# Mutations in a designed binder against a Clp R domain-containing protein

The target is a Clp R domain-containing protein from the Terrabacteria group.

Target sequence: MGWGRGWRPPRRWSRVGAAVQAGTGPFERFTDRARKAVVAAQEEAQRLNHNYIGTEHLLLGILVDSTSVGARAAAALGLSLEGARAKVEEIIGRGPVPPTPPVPFTPRAKKSFELALRAALELHHNYIGTEHLLIGLAREEKGVAADVLHSVGADDVALREKVVELLRDLR

Starting binder sequence: SKLQELFDALDNGDYPEVKRVLNELIDDHERSKLDPVVHMVIKAVLDLYADIVDDWEDYMERINQ

Computed backbone of the complex, before any changes:
Amino acid sequence: MGWGRGWRPPRRWSRVGAAVQAGTGPFERFTDRARKAVVAAQEEAQRLNHNYIGTEHLLLGILVDSTSVGARAAAALGLSLEGARAKVEEIIGRGPVPPTPPVPFTPRAKKSFELALRAALELHHNYIGTEHLLIGLAREEKGVAADVLHSVGADDVALREKVVELLRDLR
Amino acid sequence: SKLQELFDALDNGDYPEVKRVLNELIDDHERSKLDPVVHMVIKAVLDLYADIVDDWEDYMERINQ
């Protein structure tokens, strides 16, 4: 039985390359900007009176710092913080009352974190930045964040290409 | 890494192995002194898979007649 969301082609990963890159520790290193993006996502959920943190809030949290690699990749593909906030509020609205923190992540937000960790491993990075969080949101595909990202053409492939380009230019 | 082992087991549909590796990761996570935000994110990922394993076990019991 194939599990749809985790299904992979039958080709195993390189017997040598994948094993070498799996040498990172059990918990990935988050950049300061990635940690701040998660905090900002909690703040965005509170601003919207939502009693949960969804993929849409993670997206907004990434975009709040326009200097992060994730925010720059999104901007290069046409997605601004202002545009994303407008679209998110249009899709899901505001909640009726301020929530009592802490509020939980939705299952889709949790899945996007897993996909971000996988993206970092695929890129052979030993850290988690806003760029990986953003790729994870696009890869999740079914959440509000993916809807917003896809509306400007920022799918998984486009984002990964832009991220690699931006990281190369920072040298 | 244990994360790569987890992902490999998930991709292979080896849920007994998913459960074993997941329990080890949860135990390691609880002992860690990670930044509070990192702790919260990793816990969210681990909780996602714990729920999946529980659901899989319940399903297998129902169809194993």

Every structure and every change in binding described here is a model's prediction, not a laboratory measurement.

## 1. M to L at position 40

M40 sits on the binder's third helix, where its side chain rests against F105 in a target loop. The mutation swaps one flexible hydrophobic residue for a branched one of similar size.

The predicted effect is negative, and the current lead stays as it was. L40 loses F105 and instead meets target residues E28 and R29, with the whole binder posed differently. Both are charged, so they are probably poorer partners for a greasy side chain.

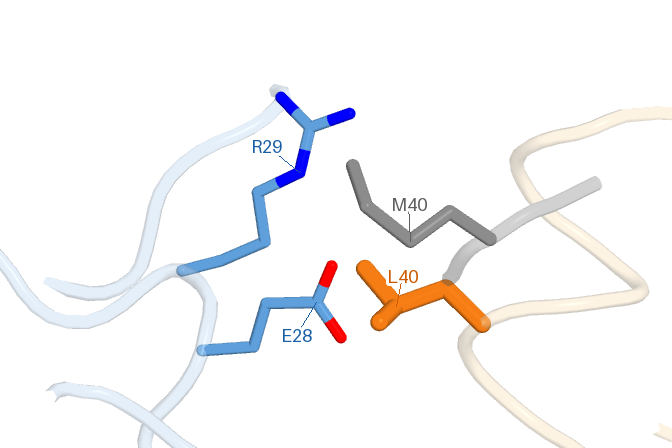
M to L at position 40 beside target residues E28 and R29, with the old side chain in gray, the new one in orange and the target's residues in blue. In every panel, a dashed line is a polar contact in that particular model; the text follows the consensus of the predictions, so the two can differ.

## 2. D to E at position 28, H to F at position 29

This variant carries two neighboring mutations on the binder's second helix. Neither D28 nor H29 has a steady contact with the target in the current lead.

The predicted effect is positive, and both mutations are carried forward. The pose shifts, E28 now lies against target P26, and F29 meets target F27. An aromatic side chain suits an aromatic neighbor, which may help, but the two mutations were made together and their shares cannot be separated.

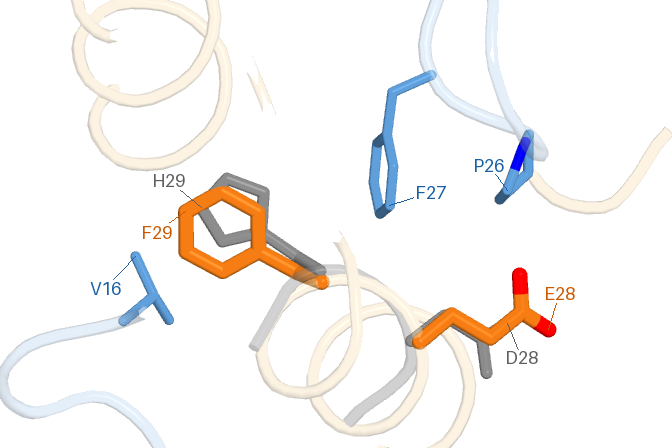
D to E at position 28 and H to F at position 29, near target residues V16, P26 and F27.

## 3. D to E at position 11

D11, on the first helix, forms a salt bridge with R118 on a target helix. The mutation keeps the negative charge and lengthens the side chain.

For this variant the predicted effect is positive, so E11 enters the current lead. The salt bridge to R118 remains, the pose shifts a little, and binder Y49 gains a hydrogen bond to the same arginine. Since both acids pair with R118, the salt bridge alone does not explain the gain; the added hydrogen bond may contribute.

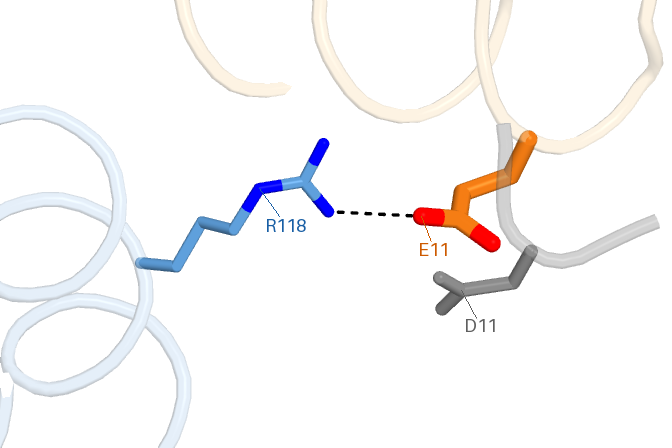
D to E at position 11, facing target residue R118.

## 4. L to F at position 3

L3 lies near the start of the first helix and makes only slight contact with target P26 and L117. The mutation replaces it with a larger, aromatic side chain.

The predicted effect is again positive, and F3 is kept. It reaches P26 and L117 more fully and adds F27, while binder D54 comes to rest against target G4 as the pose shifts. The likely reason is size: a bigger hydrophobic side chain covers more of this greasy patch.

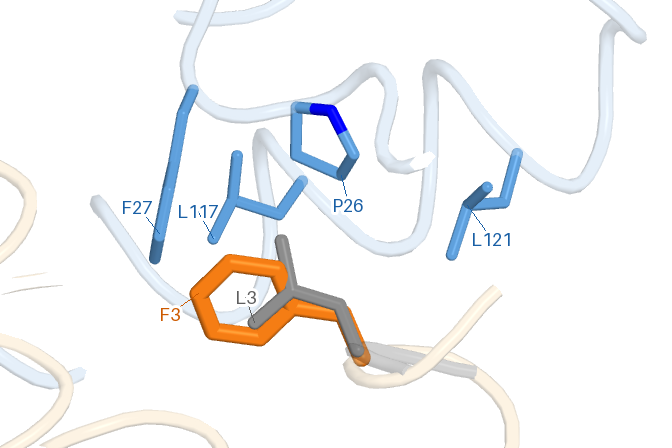
L to F at position 3, among target residues P26, F27, L117 and L121.

## 5. L to Q at position 48

L48, on the third helix, lies along target K111 and E114. The mutation makes this side chain polar while keeping it at a similar size.

Here the predicted effect is negative, and L48 stays in the current lead. Q48 forms a hydrogen bond to the backbone of target P107 and touches K110, but it loses K111 and E114. Elsewhere, binder K43 gains contact with target W3. These new contacts apparently do not make up for the lost leucine, perhaps because a polar side chain gains less from being covered.

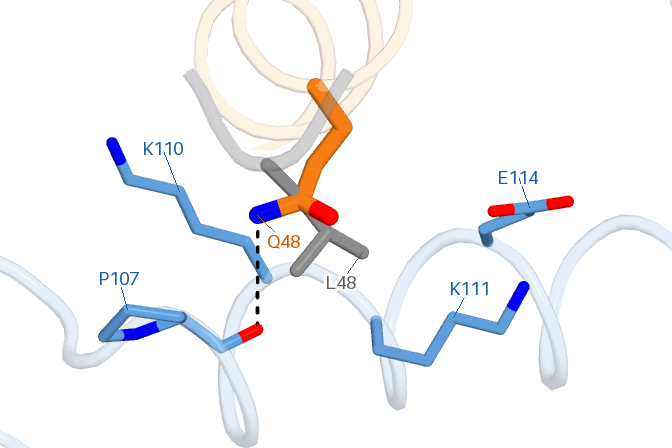
L to Q at position 48, with target residues P107, K110, K111 and E114.

## 6. V to E at position 41, L to G at position 46

Both positions are on the third helix. V41 fits among target F30, V38 and F113, and L46 rests against target W3. One mutation brings a negative charge to a hydrophobic site; the other removes a side chain altogether.

The predicted effect is strongly negative, and neither mutation is kept. The model cannot place E41 or G46 with confidence, so there are no new contacts to interpret. A charge among hydrophobic residues is a plausible cause, but the loss of L46 could matter as much.

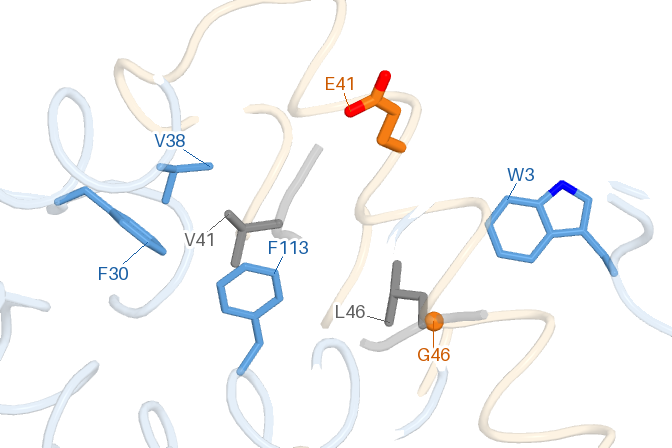
V to E at position 41 and L to G at position 46, shown on the earlier design's pose with target residues W3, F30, V38 and F113.

## 7. E to D at position 30

E30 belongs to the second helix and touches target W13. The mutation shortens the side chain and keeps its charge.

The predicted effect is neutral, and E30 remains in the current lead. D30 loses W13 and has only a slight contact with target W3, while binder F29 and K43 both move onto W3. Those gains may offset the contact lost by the shorter acid.

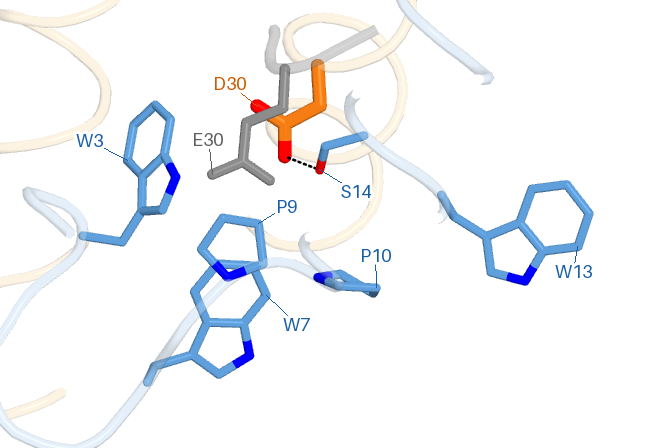
E to D at position 30, near target residues W3, W7, P9, P10, W13 and S14.

## 8. F to W at position 7, L to K at position 25, A to R at position 44

Three mutations arrive together. On the first helix, F7 is surrounded by target E114, L117, R118 and L121. On the second, L25 lightly touches target F27. On the third, A44 sits against target F105, K110 and F113.

The predicted effect is strongly negative, and the current lead is unchanged. None of the three new side chains is placed with confidence. R44 would bring a positive charge toward the positively charged K110, which may be unfavorable, but this variant cannot show which mutation does the damage.

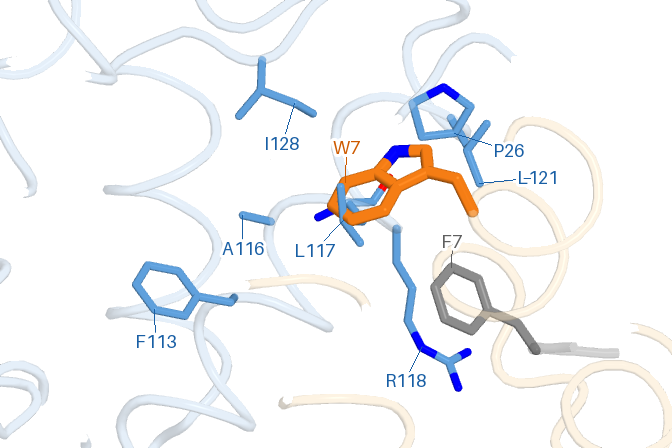
F to W at position 7, shown on the earlier design's pose with target residues P26, F113, A116, L117, R118, L121 and I128.

## 9. L to V at position 34, A to G at position 44

L34 lies in the loop before the third helix and covers target F27. A44 still contacts F105, K110 and F113. Both mutations make the side chain smaller.

The predicted effect is negative, so L34 and A44 are retained. V34 keeps its contact with F27, whereas G44 loses both phenylalanines and only grazes K110. Binder D55 gains a salt bridge with target R5, which evidently does not compensate. The missing contacts at position 44 are the likelier cause, though the pair was not tested separately.

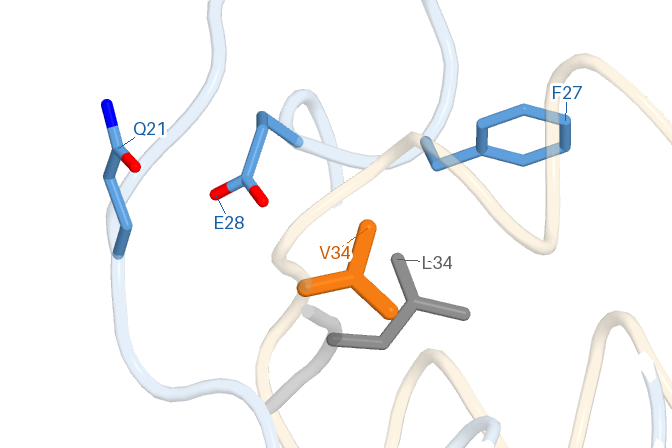
L to V at position 34, with target residues Q21, F27 and E28.

## 10. L to Y at position 46

This variant changes L46 alone, the third-helix residue resting against target W3. Tyrosine is larger, aromatic and partly polar.

The predicted effect is strongly negative, and L46 stays. Y46 leaves W3 for target W13. M40 regains F105, but three contacts disappear elsewhere: binder Q4 with L121, F7 with E114, and F29 with F27. The added bulk probably disturbs the fit well beyond position 46.

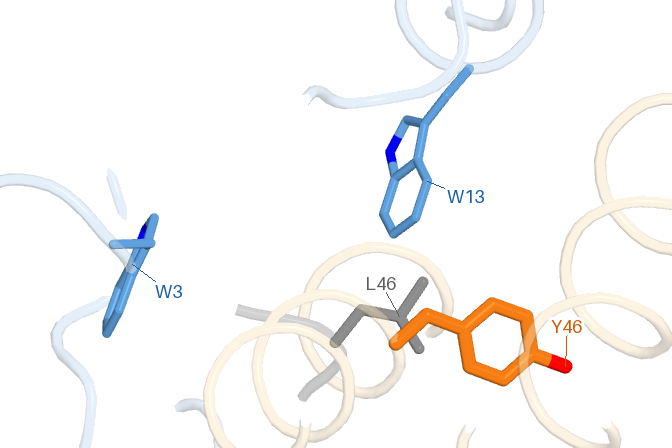
L to Y at position 46, beside target residues W3 and W13.

## 11. E to H at position 30

Position 30 is changed again, this time from the acid that touches target W13 to an aromatic ring without the negative charge.

The predicted effect is neutral, and E30 is retained. H30 keeps the contact with W13, while binder D54 loses its contact with target G4. A negative charge therefore does not seem essential at this position.

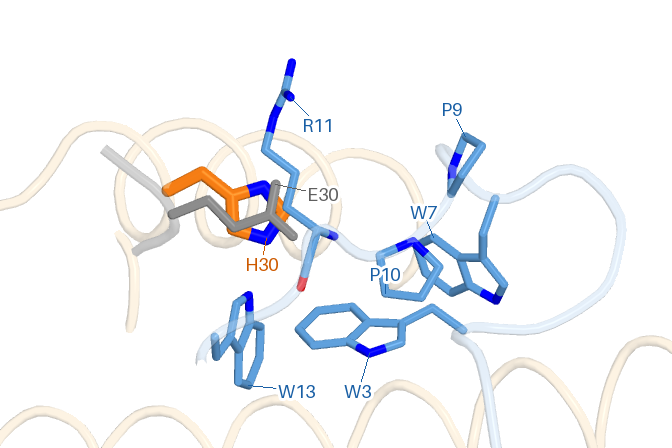
E to H at position 30, with target residues W3, W7, P9, P10, R11 and W13.

## 12. V to Y at position 41, D to L at position 51

V41 still sits among target F30, V38 and F113. D51, further along the same helix, has no steady contact with the target. The mutations place a large aromatic residue at the first position and a hydrophobic one at the second.

The predicted effect is strongly negative, and neither mutation is carried forward. The binder adopts a different pose, with Y41 against target L117, R118 and L121, and L51 against R15, V16 and P26. Tyrosine may be too large for valine's place, but L51 could also be drawing the binder elsewhere.

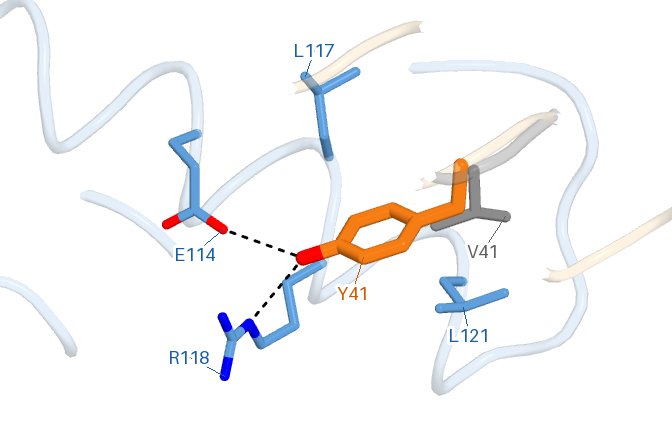
V to Y at position 41, near target residues E114, L117, R118 and L121.

## 13. D to Y at position 47

D47, on the third helix, lies at the edge of the contact area, lightly touching target W3 and K110. The mutation exchanges a small acid for a bulky aromatic residue.

The predicted effect is strongly negative, and D47 is kept. Y47 has no reliable placement in the model. The loss of a negative charge near K110 and the added bulk are both possible reasons, but no modeled contact settles the matter.

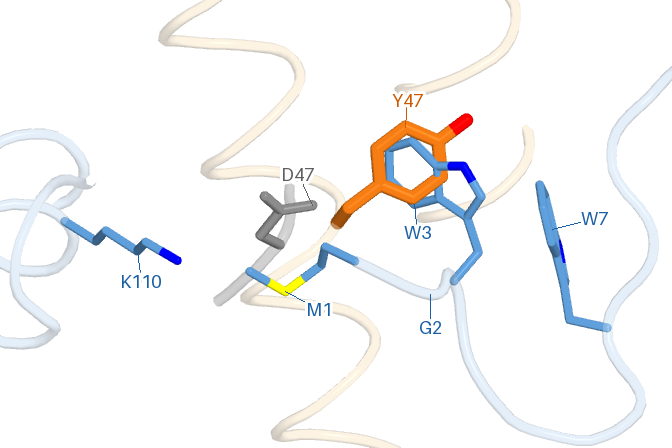
D to Y at position 47, shown on the earlier design's pose with target residues M1, G2, W3, W7 and K110.

## 14. S to N at position 1, L to K at position 10, E to D at position 11

These three mutations lie at or near the binder's start. S1 slightly touches target L121, L10 slightly touches target R118, and E11 holds the salt bridge with R118. The last mutation restores the starting residue at position 11.

The predicted effect is positive, and all three join the current lead. N1 forms a hydrogen bond to target E28 and rests against L121. K10 still only grazes R118, D11 keeps the salt bridge, and D54 loses G4. The new hydrogen bond may help, but the gain belongs to the set.

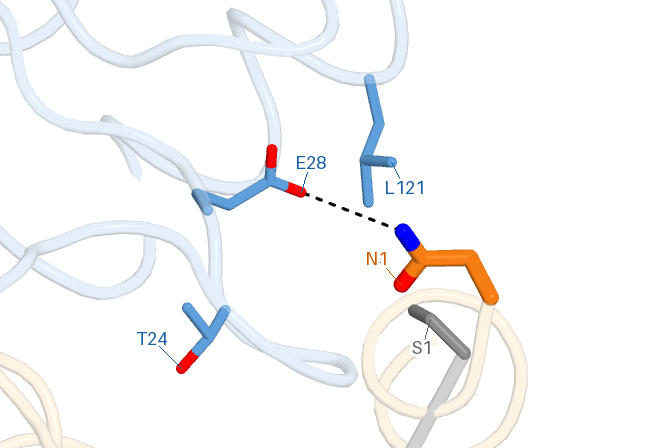
S to N at position 1, with target residues T24, E28 and L121.

## 15. E to W at position 57

E57, late in the third helix, makes slight contact with target W7. The mutation replaces its charge with a large aromatic ring.

The predicted effect is neutral, and E57 stays in place. W57 only grazes target G6. Binder L34 gains contact with target E28, while N1 loses its hydrogen bond to that residue and binder E28 loses P26 and F27. The contacts alone do not explain why the overall prediction holds steady.

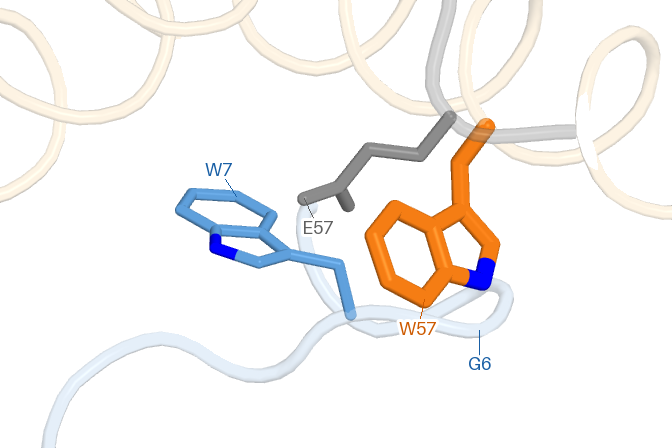
E to W at position 57, near target residues G6 and W7.

## 16. L to I at position 34, E to I at position 57

L34 covers target F27 from the loop, and E57 again starts with its slight contact to W7. Both positions receive isoleucine.

The predicted effect is neutral, and the current lead does not change. I34 keeps F27, and I57 makes a fuller contact with W7, but N1 loses its hydrogen bond to target E28. Leucine and isoleucine are similarly hydrophobic, which fits the preserved contact at position 34.

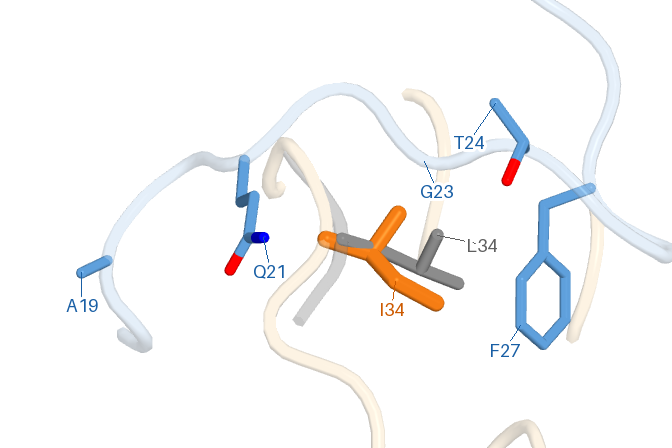
L to I at position 34, with target residues A19, Q21, G23, T24 and F27.

## 17. V to T at position 41, K to I at position 43

V41 keeps its place among F30, V38 and F113, while K43 has no steady target contact. The first mutation adds polarity at nearly the same size; the second replaces a charge with a hydrophobic side chain.

The predicted effect is negative, and both original residues remain. T41 loses V38, and I43 meets target W13. As the pose shifts, L34 gains target E28, and M40 and A44 gain F105, but N1 loses its hydrogen bond and binder E28 loses P26 and F27. Threonine's polarity may suit this site poorly, though I43 could share the blame.

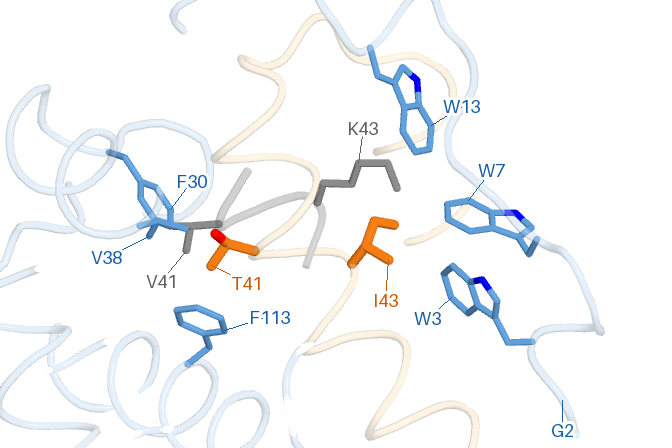
V to T at position 41 and K to I at position 43, with target residues G2, W3, W7, W13, F30, V38 and F113.

## The overall best design

The best design is the variant from section 14. It differs from the starting binder by N1, F3, K10, E28 and F29, and its overall predicted effect relative to that start is strongly positive.

Final binder sequence: NKFQELFDAKDNGDYPEVKRVLNELIDEFERSKLDPVVHMVIKAVLDLYADIVDDWEDYMERINQ

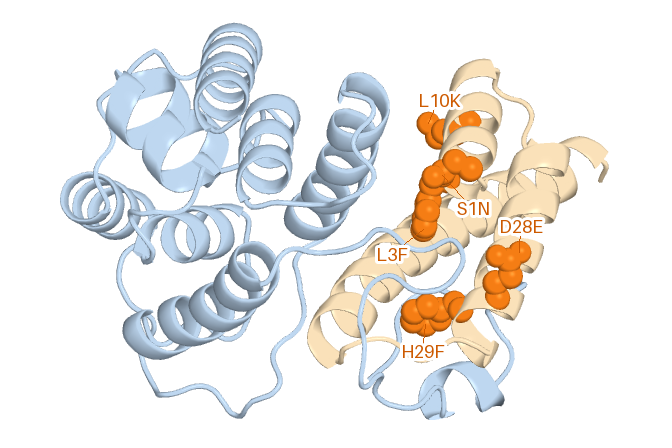
The whole final complex, with the target in pale blue, the binder in pale orange and the side chains that differ from the start as orange spheres.

## What this target wants from a binder

The predictions favor a hydrophobic third helix. Position 41 is best as V: E, Y and T all accompany losses, though each came with a second mutation. L is favored over Q at position 48 and over Y at position 46, and M over L at position 40. Position 44 appears to want the small A, since variants with G or R do worse, again alongside other mutations.

On the first helix, F at position 3 suits the patch formed by P26, F27 and L117. F7 fills a neighboring site, and its only replacement, W, was tested in a group that fared badly. Position 11 needs an acid for R118, and both D and E serve. N1 may add a hydrogen bond to target E28, but its own share is unknown.

E28 and F29 on the second helix are favored as a pair near P26 and F27. At position 34, a hydrophobic residue that covers F27 is the safest choice. D35 pairs with target R35 in the final model, although no mutation tests it.

Positions 30 and 57 look tolerant. What the predictions advise against is polarity or extra bulk at the third helix's hydrophobic contacts, and replacing D47 with a large aromatic residue.